# A nanobody on the helical face of a DUF302 protein

The surface this nanobody covers on its target, a DUF302 domain-containing protein, is mostly helix, with short stretches of loop alongside. It mixes hydrophobic side chains with charged ones, many of them acidic. All structures and binding changes here are computed by a model, and none is measured.

The target sequence: MSYYIARTVPETDVDAVETRVREALKSEGFGVLTEIDVAATLKAKIGRDFRPYRILGACNPEMAHQALQAEDKIGVMLPCNVILQEAKGGTEIAAVDPVASMQAVENDSLGAIAGEVRDALKRVVEKV

The starting nanobody: QVQLVESGGGLVQAGGSLRLSCAASGSIDIIFSMGWYRQAPGKQRELVAVIRSFGGTEYADSVEGRSTISSDNAKNTVYLQLSSLKPEDTAVYYCNAKVLLKNDLKEPHYYWGQGTQVTVSS

Computed backbone of the complex, before any changes:
Amino acid sequence: MSYYIARTVPETDVDAVETRVREALKSEGFGVLTEIDVAATLKAKIGRDFRPYRILGACNPEMAHQALQAEDKIGVMLPCNVILQEAKGGTEIAAVDPVASMQAVENDSLGAIAGEVRDALKRVVEKV
Amino acid sequence: QVQLVESGGGLVQAGGSLRLSCAASGSIDIIFSMGWYRQAPGKQRELVAVIRSFGGTEYADSVEGRSTISSDNAKNTVYLQLSSLKPEDTAVYYCNAKVLLKNDLKEPHYYWGQGTQVTVSS
């Protein structure tokens, strides 16, 4: 079982792909709550060059609310990360698979919610 | 445990409009999605429109621009407004819901209504 859902698009401009990812996330009810520019952070913090690599923390408030009611510590797994990175052939987009990432969480109430979020993130990746 | 009740079908002239309603009741914790499918005589059941609880709507190409799906979450009710109706829209329209039951939180369940007939005369 892979912990991610991924697709590479032929566009090499990571900023252009990020705009498309943000629009796809919005169309599926996700807001972006956090963002990390990994290349910029590594250059600033340790002086090292890195390929374009971005982490977006995506959240659907209705599903997050239900998950937090079902499992009070689930916040350690939130928000759902979607990454963009330079890749051979373009830009790779990868979203976490919450069904896989939550395997250690033994709570039956999360299975249906994790499945819904996985399906939504799969649609996001596919429509970019 | 869950019942879907459709209403609003009937006979309408081509070019007219109808509003279908579907109310869900029973031991529901969350409605993940509600939607409408239709089946014309001799054809397979096809998606018309779906609305999801955490966002987004989806429409079949055959009704895009002529239909609007909406919901009233306080009443667990979904509406399908159809306009510019054509004879080819004649079908039985079925409500569908994907839900989380209060007594089974680990997986979703799917329910169907019994259908409501829509007949569009030329």
């Amino acid at each position: 079982m892979s912990y991610y859902i991924a697709r590479t698009v032929p566009e090499t401009d990571v900023d252009a792909v990020e705009t498309r990812v943000r629009e796809a996330l919005k169309s599926e009810g996700f807001g972006v709550l956090t963002e990390i520019d990994v290349a910029a952070t590594l250059k600033a913090k340790i002086g090292r060059d890195f390929r374009p690599y971005r982490i977006l923390g995506a959240c659907n408030p209705e599903m997050a609310h239900q998950a937090l009611q079902a499992e009070d510590k689930i916040g350690v797994m939130l928000p759902c990360n979607v990454i963009l990175q330079e890749a051979k052939g373009g830009t790779e987009i990868a979203a976490v698979d919450p069904v896989a990432s939550m395997q250690a969480v033994e709570n039956d109430s999360l299975g249906a919610i994790a499945g819904e979020v996985r399906d939504a993130l799969k649609r996001v990746v596919e429509k970019v | 445990q869950v019942q879907l009740v459709e209403s609003g079908g009937g006979l309408v002239q081509a070019g007219g409009s109808l509003r279908l309603s579907c109310a869900a009741s029973g031991s529901i914790d969350i409605i993940f999605s509600m939607g409408w499918y239709r089946q014309a005589p001799g054809k397979q059941r096809e998606l018309v429109a779906v609305i999801r609880s955490f966002g987004g709507t989806e429409y079949a190409d055959s009704v895009e621009g002529r239909s609007t799906i909406s919901s009233d979450n306080a009443k667990n009710t979904v509406y399908l407004q159809l306009s510019s109706l054509k004879p080819e829209d004649t079908a039985v329209y079925y409500c569908n819901a994907k839900v989380l039951l209060k007594n089974d939180l680990k997986e979703p369940h799917y329910y169907w209504g019994q259908g409501t007939q829509v007949t569009v005369s030329s």

Residues are numbered sequentially along each chain, without an antibody numbering scheme. Each variant is built on the baseline, the best design so far, and compared with it.

## The three binding loops

What does Ser33→Lys + Tyr110→Asp do in the nanobody's CDR1 and CDR3? It is predicted to impair binding. Neither original residue touches the target steadily, and the variant has no reliable pose, so contacts cannot explain the loss.

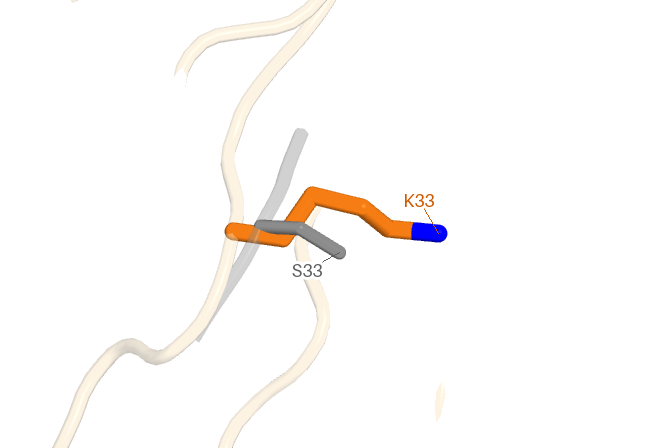
Ser33→Lys has no target residue close enough to draw; close-ups show old side chains in gray, new ones in orange and target residues in blue. The close-ups each come from a single predicted structure, whose polar contacts are dashed; the discussion ignores those that don't recur across predictions.

How does Phe54→Tyr + Gly55→Leu fare in CDR2? Predicted affinity is lower. Phe54 lies against the target's Asn60, Met63, Glu116 and Ala120 and makes a backbone hydrogen bond to Asn60, while Gly55 has no steady partner. The variant cannot be placed confidently; the added bulk may be hard to accommodate.

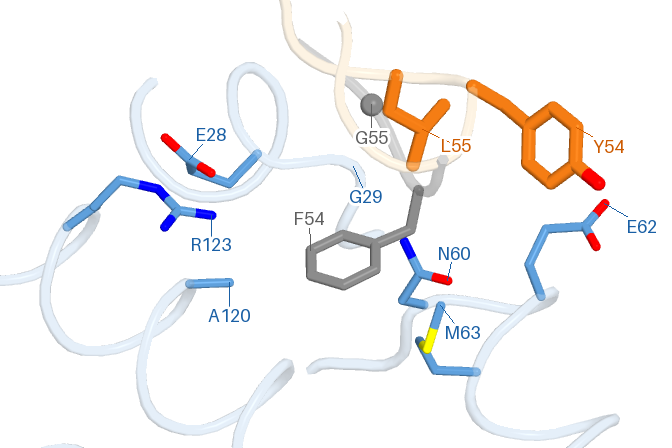
Phe54→Tyr + Gly55→Leu, laid onto the baseline pose near target Glu28, Asn60 and Met63.

What about Leu105→Asn + Lys106→Pro in CDR3? This variant ranks lower. Leu105 rests on the target's Ser109 and Lys106 on its Asp108, and without them the pose is uncertain. Proline restricts the backbone and lacks an amide hydrogen, which may not suit this loop.

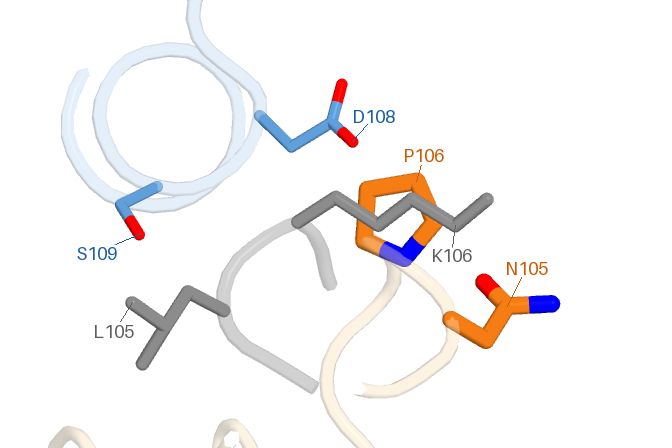
Leu105→Asn + Lys106→Pro beside target Asp108 and Ser109.

What happens with Gly55→Ser + Leu105→Arg? The pair is predicted to stabilize the complex greatly and becomes the baseline. Ser55 hydrogen-bonds to the backbone of the target's Glu28. Arg105 keeps the contact with target Ser109 and adds a backbone-to-backbone hydrogen bond with Ala112. Nanobody Phe54 also shifts, trading its packing against Asn60 and Ala120 for Glu62. The new hydrogen bonds plausibly help, though neither substitution can take the credit alone.

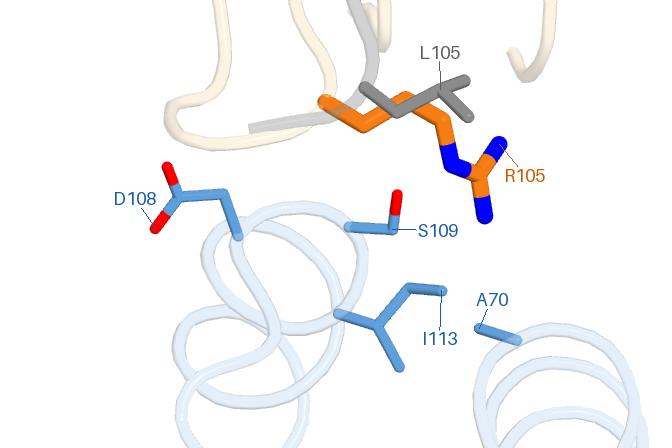
Leu105→Arg among target Ala70, Asp108, Ser109 and Ile113.

## Along the target's helices

Where does Phe54→Glu + Lys106→Thr leave the design? It ranks far lower, with no dependable pose. In the baseline, Phe54 meets target Glu62 and Met63, while Lys106 touches Asp108 and shares a backbone hydrogen bond with Ala112. Adding a negative charge and removing a positive one probably suits this acidic surface poorly.

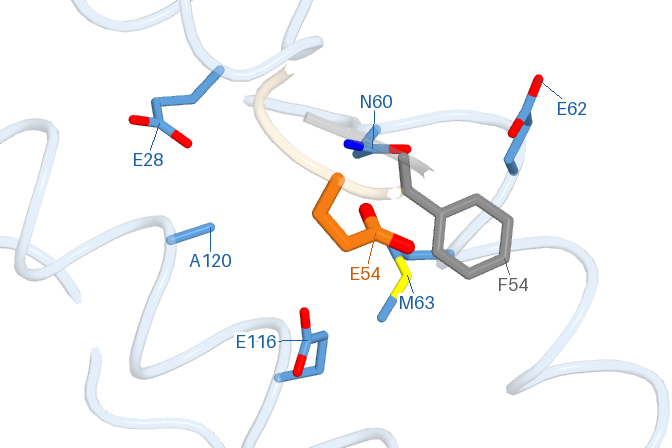
Phe54→Glu, superimposed on the baseline pose near target Glu62, Met63 and Glu116.

What is the effect of Arg105→Glu + Pro108→Trp? Predicted affinity falls sharply. The nanobody's Arg105 and Pro108 both meet target Ala112, and the model cannot settle on a placement once they are replaced. Charge reversal near target Asp108 or the large new ring could be responsible.

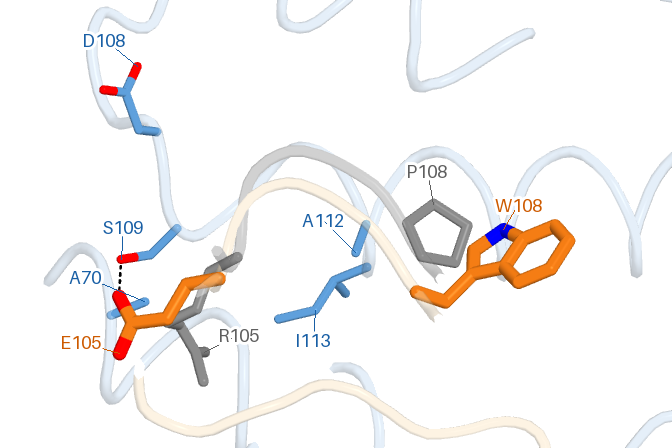
Arg105→Glu + Pro108→Trp near target Asp108, Ser109 and Ala112.

How does the complex respond to Ile30→Trp + Arg52→Tyr? It is predicted to be strongly destabilized. Ile30 in CDR1 leans on target Gln66, and Arg52 in CDR2 lies against target Arg123 despite their like charges. Tyrosine would remove that repulsion, yet the variant has no trustworthy pose, perhaps because the rings fit poorly.

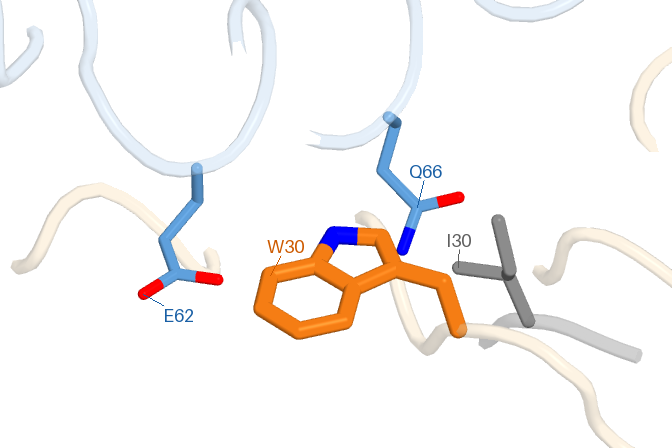
Ile30→Trp beside target Glu62 and Gln66.

And Phe54→His + Ser55→Ala? This pair is predicted to impair binding. His54 still touches target Glu62 but loses Met63 and the hydrogen bond to Asn60. Ala55 stays against Glu28 with no hydroxyl to bond to it. Nanobody Phe32 picks up Met63, apparently without making up the difference.

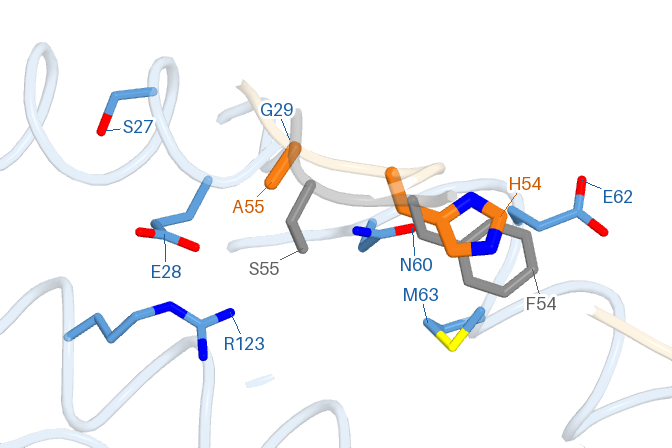
Phe54→His + Ser55→Ala near target Glu28, Asn60, Glu62 and Met63.

What comes of Arg52→Glu + Arg105→Gln? Predicted affinity is much lower. Glutamate could in principle pair with target Arg123, but no convincing pose emerges. The variant also gives up the arginine that rests on target Ser109, so the cause stays ambiguous.

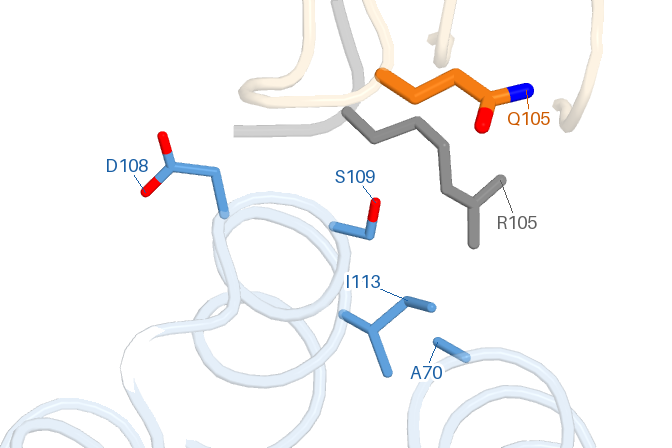
Arg105→Gln, laid onto the baseline pose near target Asp108, Ser109 and Ile113.

How does Arg52→Asp + Ser55→His compare? It ranks far below the baseline and cannot be positioned reliably. An acid again replaces the arginine beside target Arg123, while a ring replaces the small hydroxyl bonded to Glu28. Complementary charge at position 52 is not enough to carry this combination.

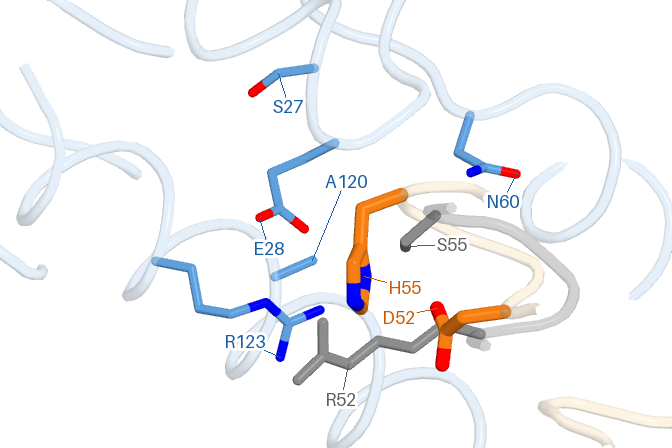
Arg52→Asp + Ser55→His near target Glu28, Asn60 and Arg123.

What does CDR1 make of Ile30→Val + Phe32→Met? The pair is predicted to impair binding severely. Ile30 contacts target Gln66, and Phe32 lies across Ala112 and Glu116. Both replacements are hydrophobic, yet the pose becomes uncertain, suggesting that size and shape matter here too.

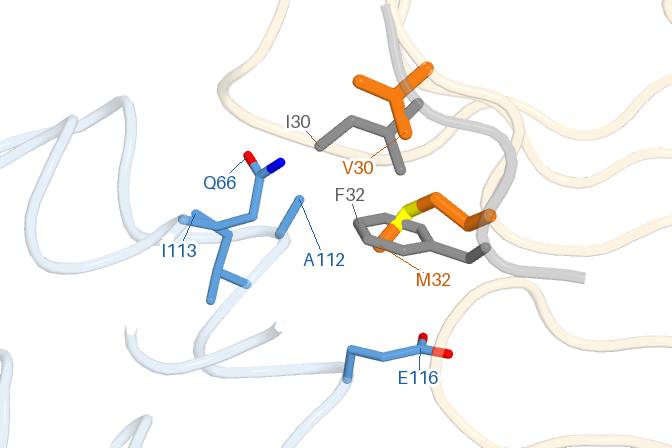
Ile30→Val + Phe32→Met against target Gln66, Ala112, Ile113 and Glu116.

What follows from Ser55→Ala + Pro108→Ile? The model predicts a much less stable complex and finds no clear pose. Alanine removes the hydroxyl bonded to target Glu28. Isoleucine replaces a proline that touches target Ala112 and may also hold CDR3 in shape.

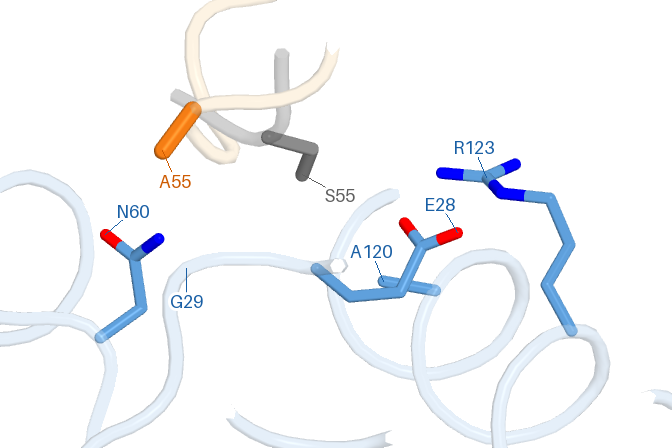
Ser55→Ala near target Glu28, Gly29 and Asn60.

How does Ser55→Leu + Arg105→Leu turn out? Predicted affinity drops steeply, and the placement is unresolved. Position 105 returns to its starting leucine, replacing the residue bonded to target Ala112. Leucine at position 55 cannot make serine's side-chain bond to Glu28 and may crowd that spot.

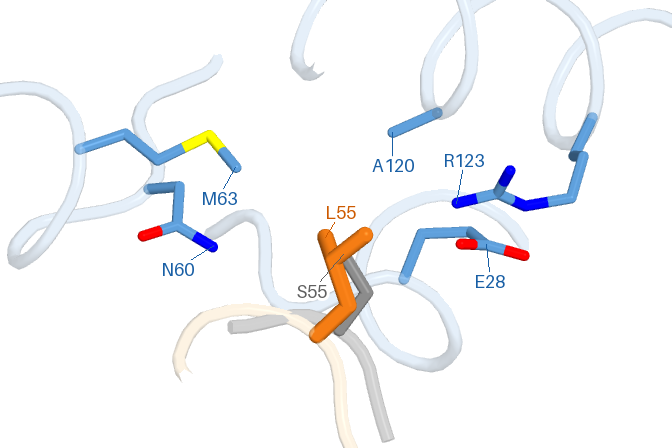
Ser55→Leu near target Glu28, Asn60 and Arg123.

## CDR1 and CDR3 around target Ala112 and Ile113

What does Asp29→Tyr + Leu100→Ala bring? It is predicted to improve binding and becomes the baseline. Asp29 has no steady contact, whereas Tyr29 grazes target Ala70, Ser109 and Ile113. Ala100 only brushes Ala112, as the leucine does. Nearby, nanobody Ile30 gains target Ile113 and Phe54 gains Gln66, while Pro108 loses its packing against Ala112. The benefit may come from this resettling, or from removing an acid near an acidic surface.

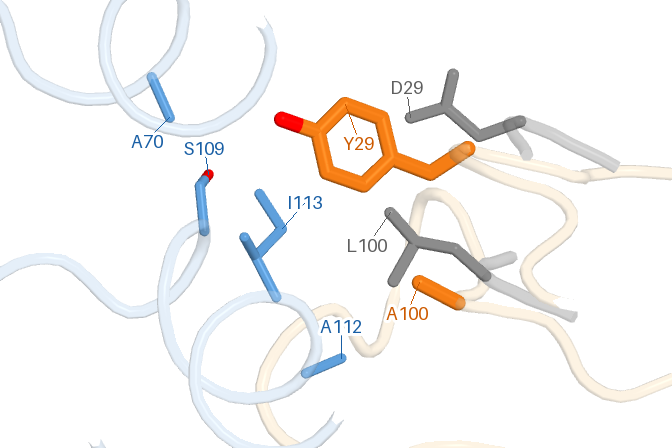
Asp29→Tyr + Leu100→Ala beside target Ala70, Ser109, Ala112 and Ile113.

Where does Ile30→Arg + Glu107→Tyr rank? It comes out far lower. Arg30 hydrogen-bonds to target Gln66 but loses Ile113. Tyr107, like the glutamate, only skims Ala112, and nanobody Lys98 gains packing against Glu116. The new hydrogen bond seems a poor trade for hydrophobic contact, though the CDR3 substitution may contribute.

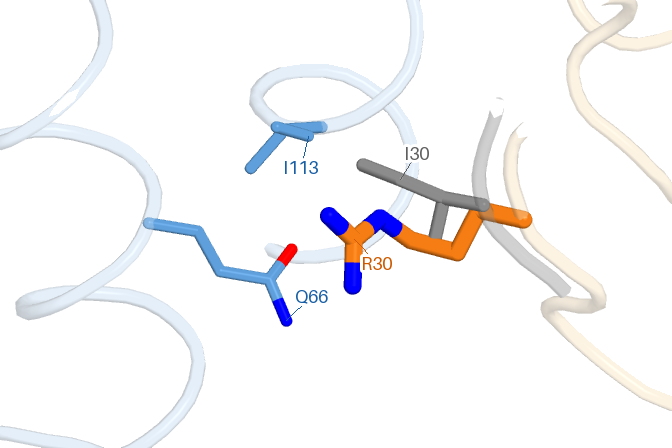
Ile30→Arg beside target Gln66 and Ile113.

## CDR2 beside target Asn60 and Met63

What happens under Tyr29→Arg + Phe54→Ala? The pair is predicted to destabilize the complex. Arg29 lightly touches target Ser109 and Ala112, leaving Ala70 and Ile113. Ala54 keeps Glu62, Met63 and the backbone bond to Asn60 but no longer reaches Gln66. Elsewhere, nanobody Ser55 loses its hydrogen bonds to Glu28, Lys106 loses its bond to Ala112, and Lys98 comes near the like charge of target Arg123. These costs appear to outweigh new packing by the nanobody's Phe32 and Lys98.

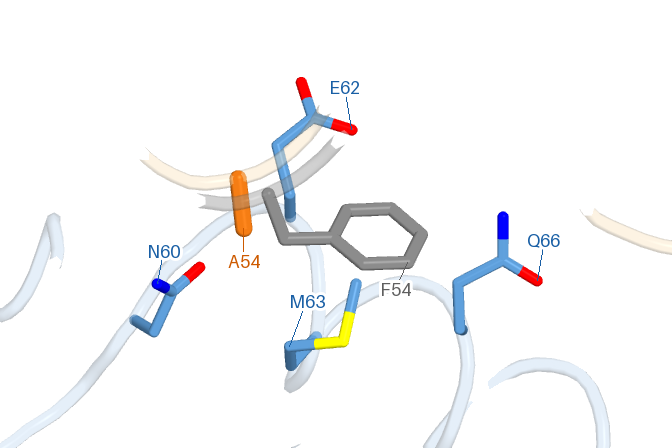
Phe54→Ala near target Asn60, Glu62, Met63 and Gln66.

What does Phe54→Met + Ser55→Gly do? Predicted affinity is higher, and both substitutions are kept. Met54 leaves target Glu62 and Gln66 to nestle among Phe30, Asn60, Met63, Glu116, Val117 and Ala120, retaining the backbone bond to Asn60. Gly55 gives up the hydrogen bonds to Glu28 and just grazes that stretch, while nanobody Phe32 gains Met63. Flexible methionine probably enters this largely hydrophobic pocket more easily than a rigid ring, perhaps helped by the neighboring glycine.

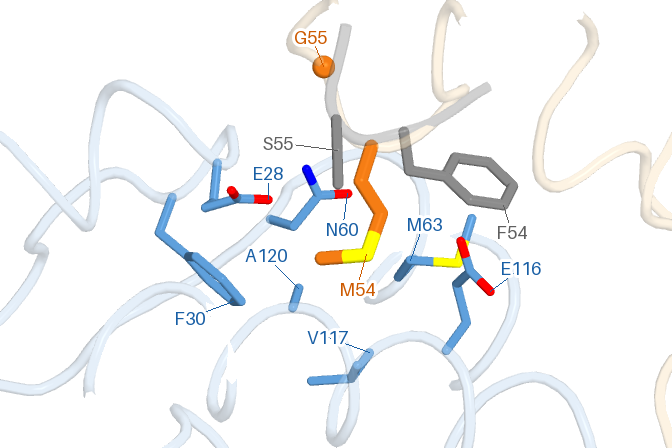
Phe54→Met + Ser55→Gly among target Glu28, Phe30, Asn60, Met63, Val117 and Ala120.

## What this surface wants

The best design overall carries Asp29→Tyr + Phe54→Met + Leu100→Ala + Leu105→Arg, with position 55 back at glycine. It ranks far above the start, and its predicted interface is confident.

Its sequence: QVQLVESGGGLVQAGGSLRLSCAASGSIYIIFSMGWYRQAPGKQRELVAVIRSMGGTEYADSVEGRSTISSDNAKNTVYLQLSSLKPEDTAVYYCNAKVALKNDRKEPHYYWGQGTQVTVSS

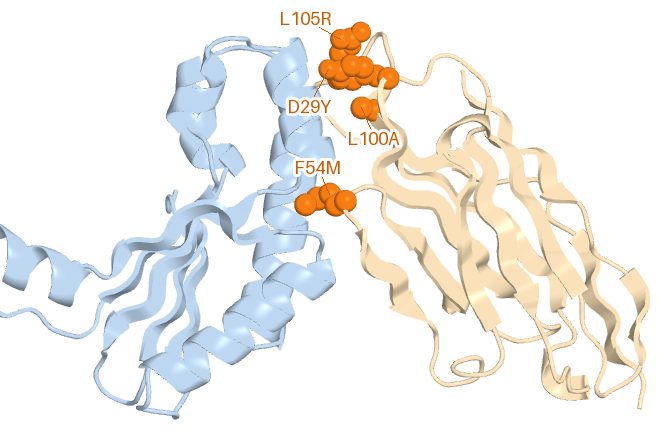
The final complex, with the target pale blue, the nanobody pale orange and side chains that differ from the start as orange spheres.

Every variant changes a pair of residues, so preferences at individual positions are inferences. The predictions favor a hydrophobic center: methionine at nanobody position 54 reaching target Phe30, Met63 and Val117, glycine or serine at 55, and Ile30 and Phe32 covering the area around target Ile113. Tyr29 and Ala100 are favored together at the edge.

Around that center, they favor basic residues in CDR3. Lys98 forms salt bridges with target Glu116 and Asp119, while Arg105 and Lys106 lie along Ser109 and Asp108 and hydrogen-bond through their backbones to Ala112. Arg52 is worth keeping despite its like-charged neighbor, target Arg123, since every variant replacing it ranks far lower.

The predictions argue against acids at nanobody positions 52, 54 and 105, bulky side chains at 55, and replacing Ile30, Phe32, Lys106 or Pro108, at least in the combinations tried.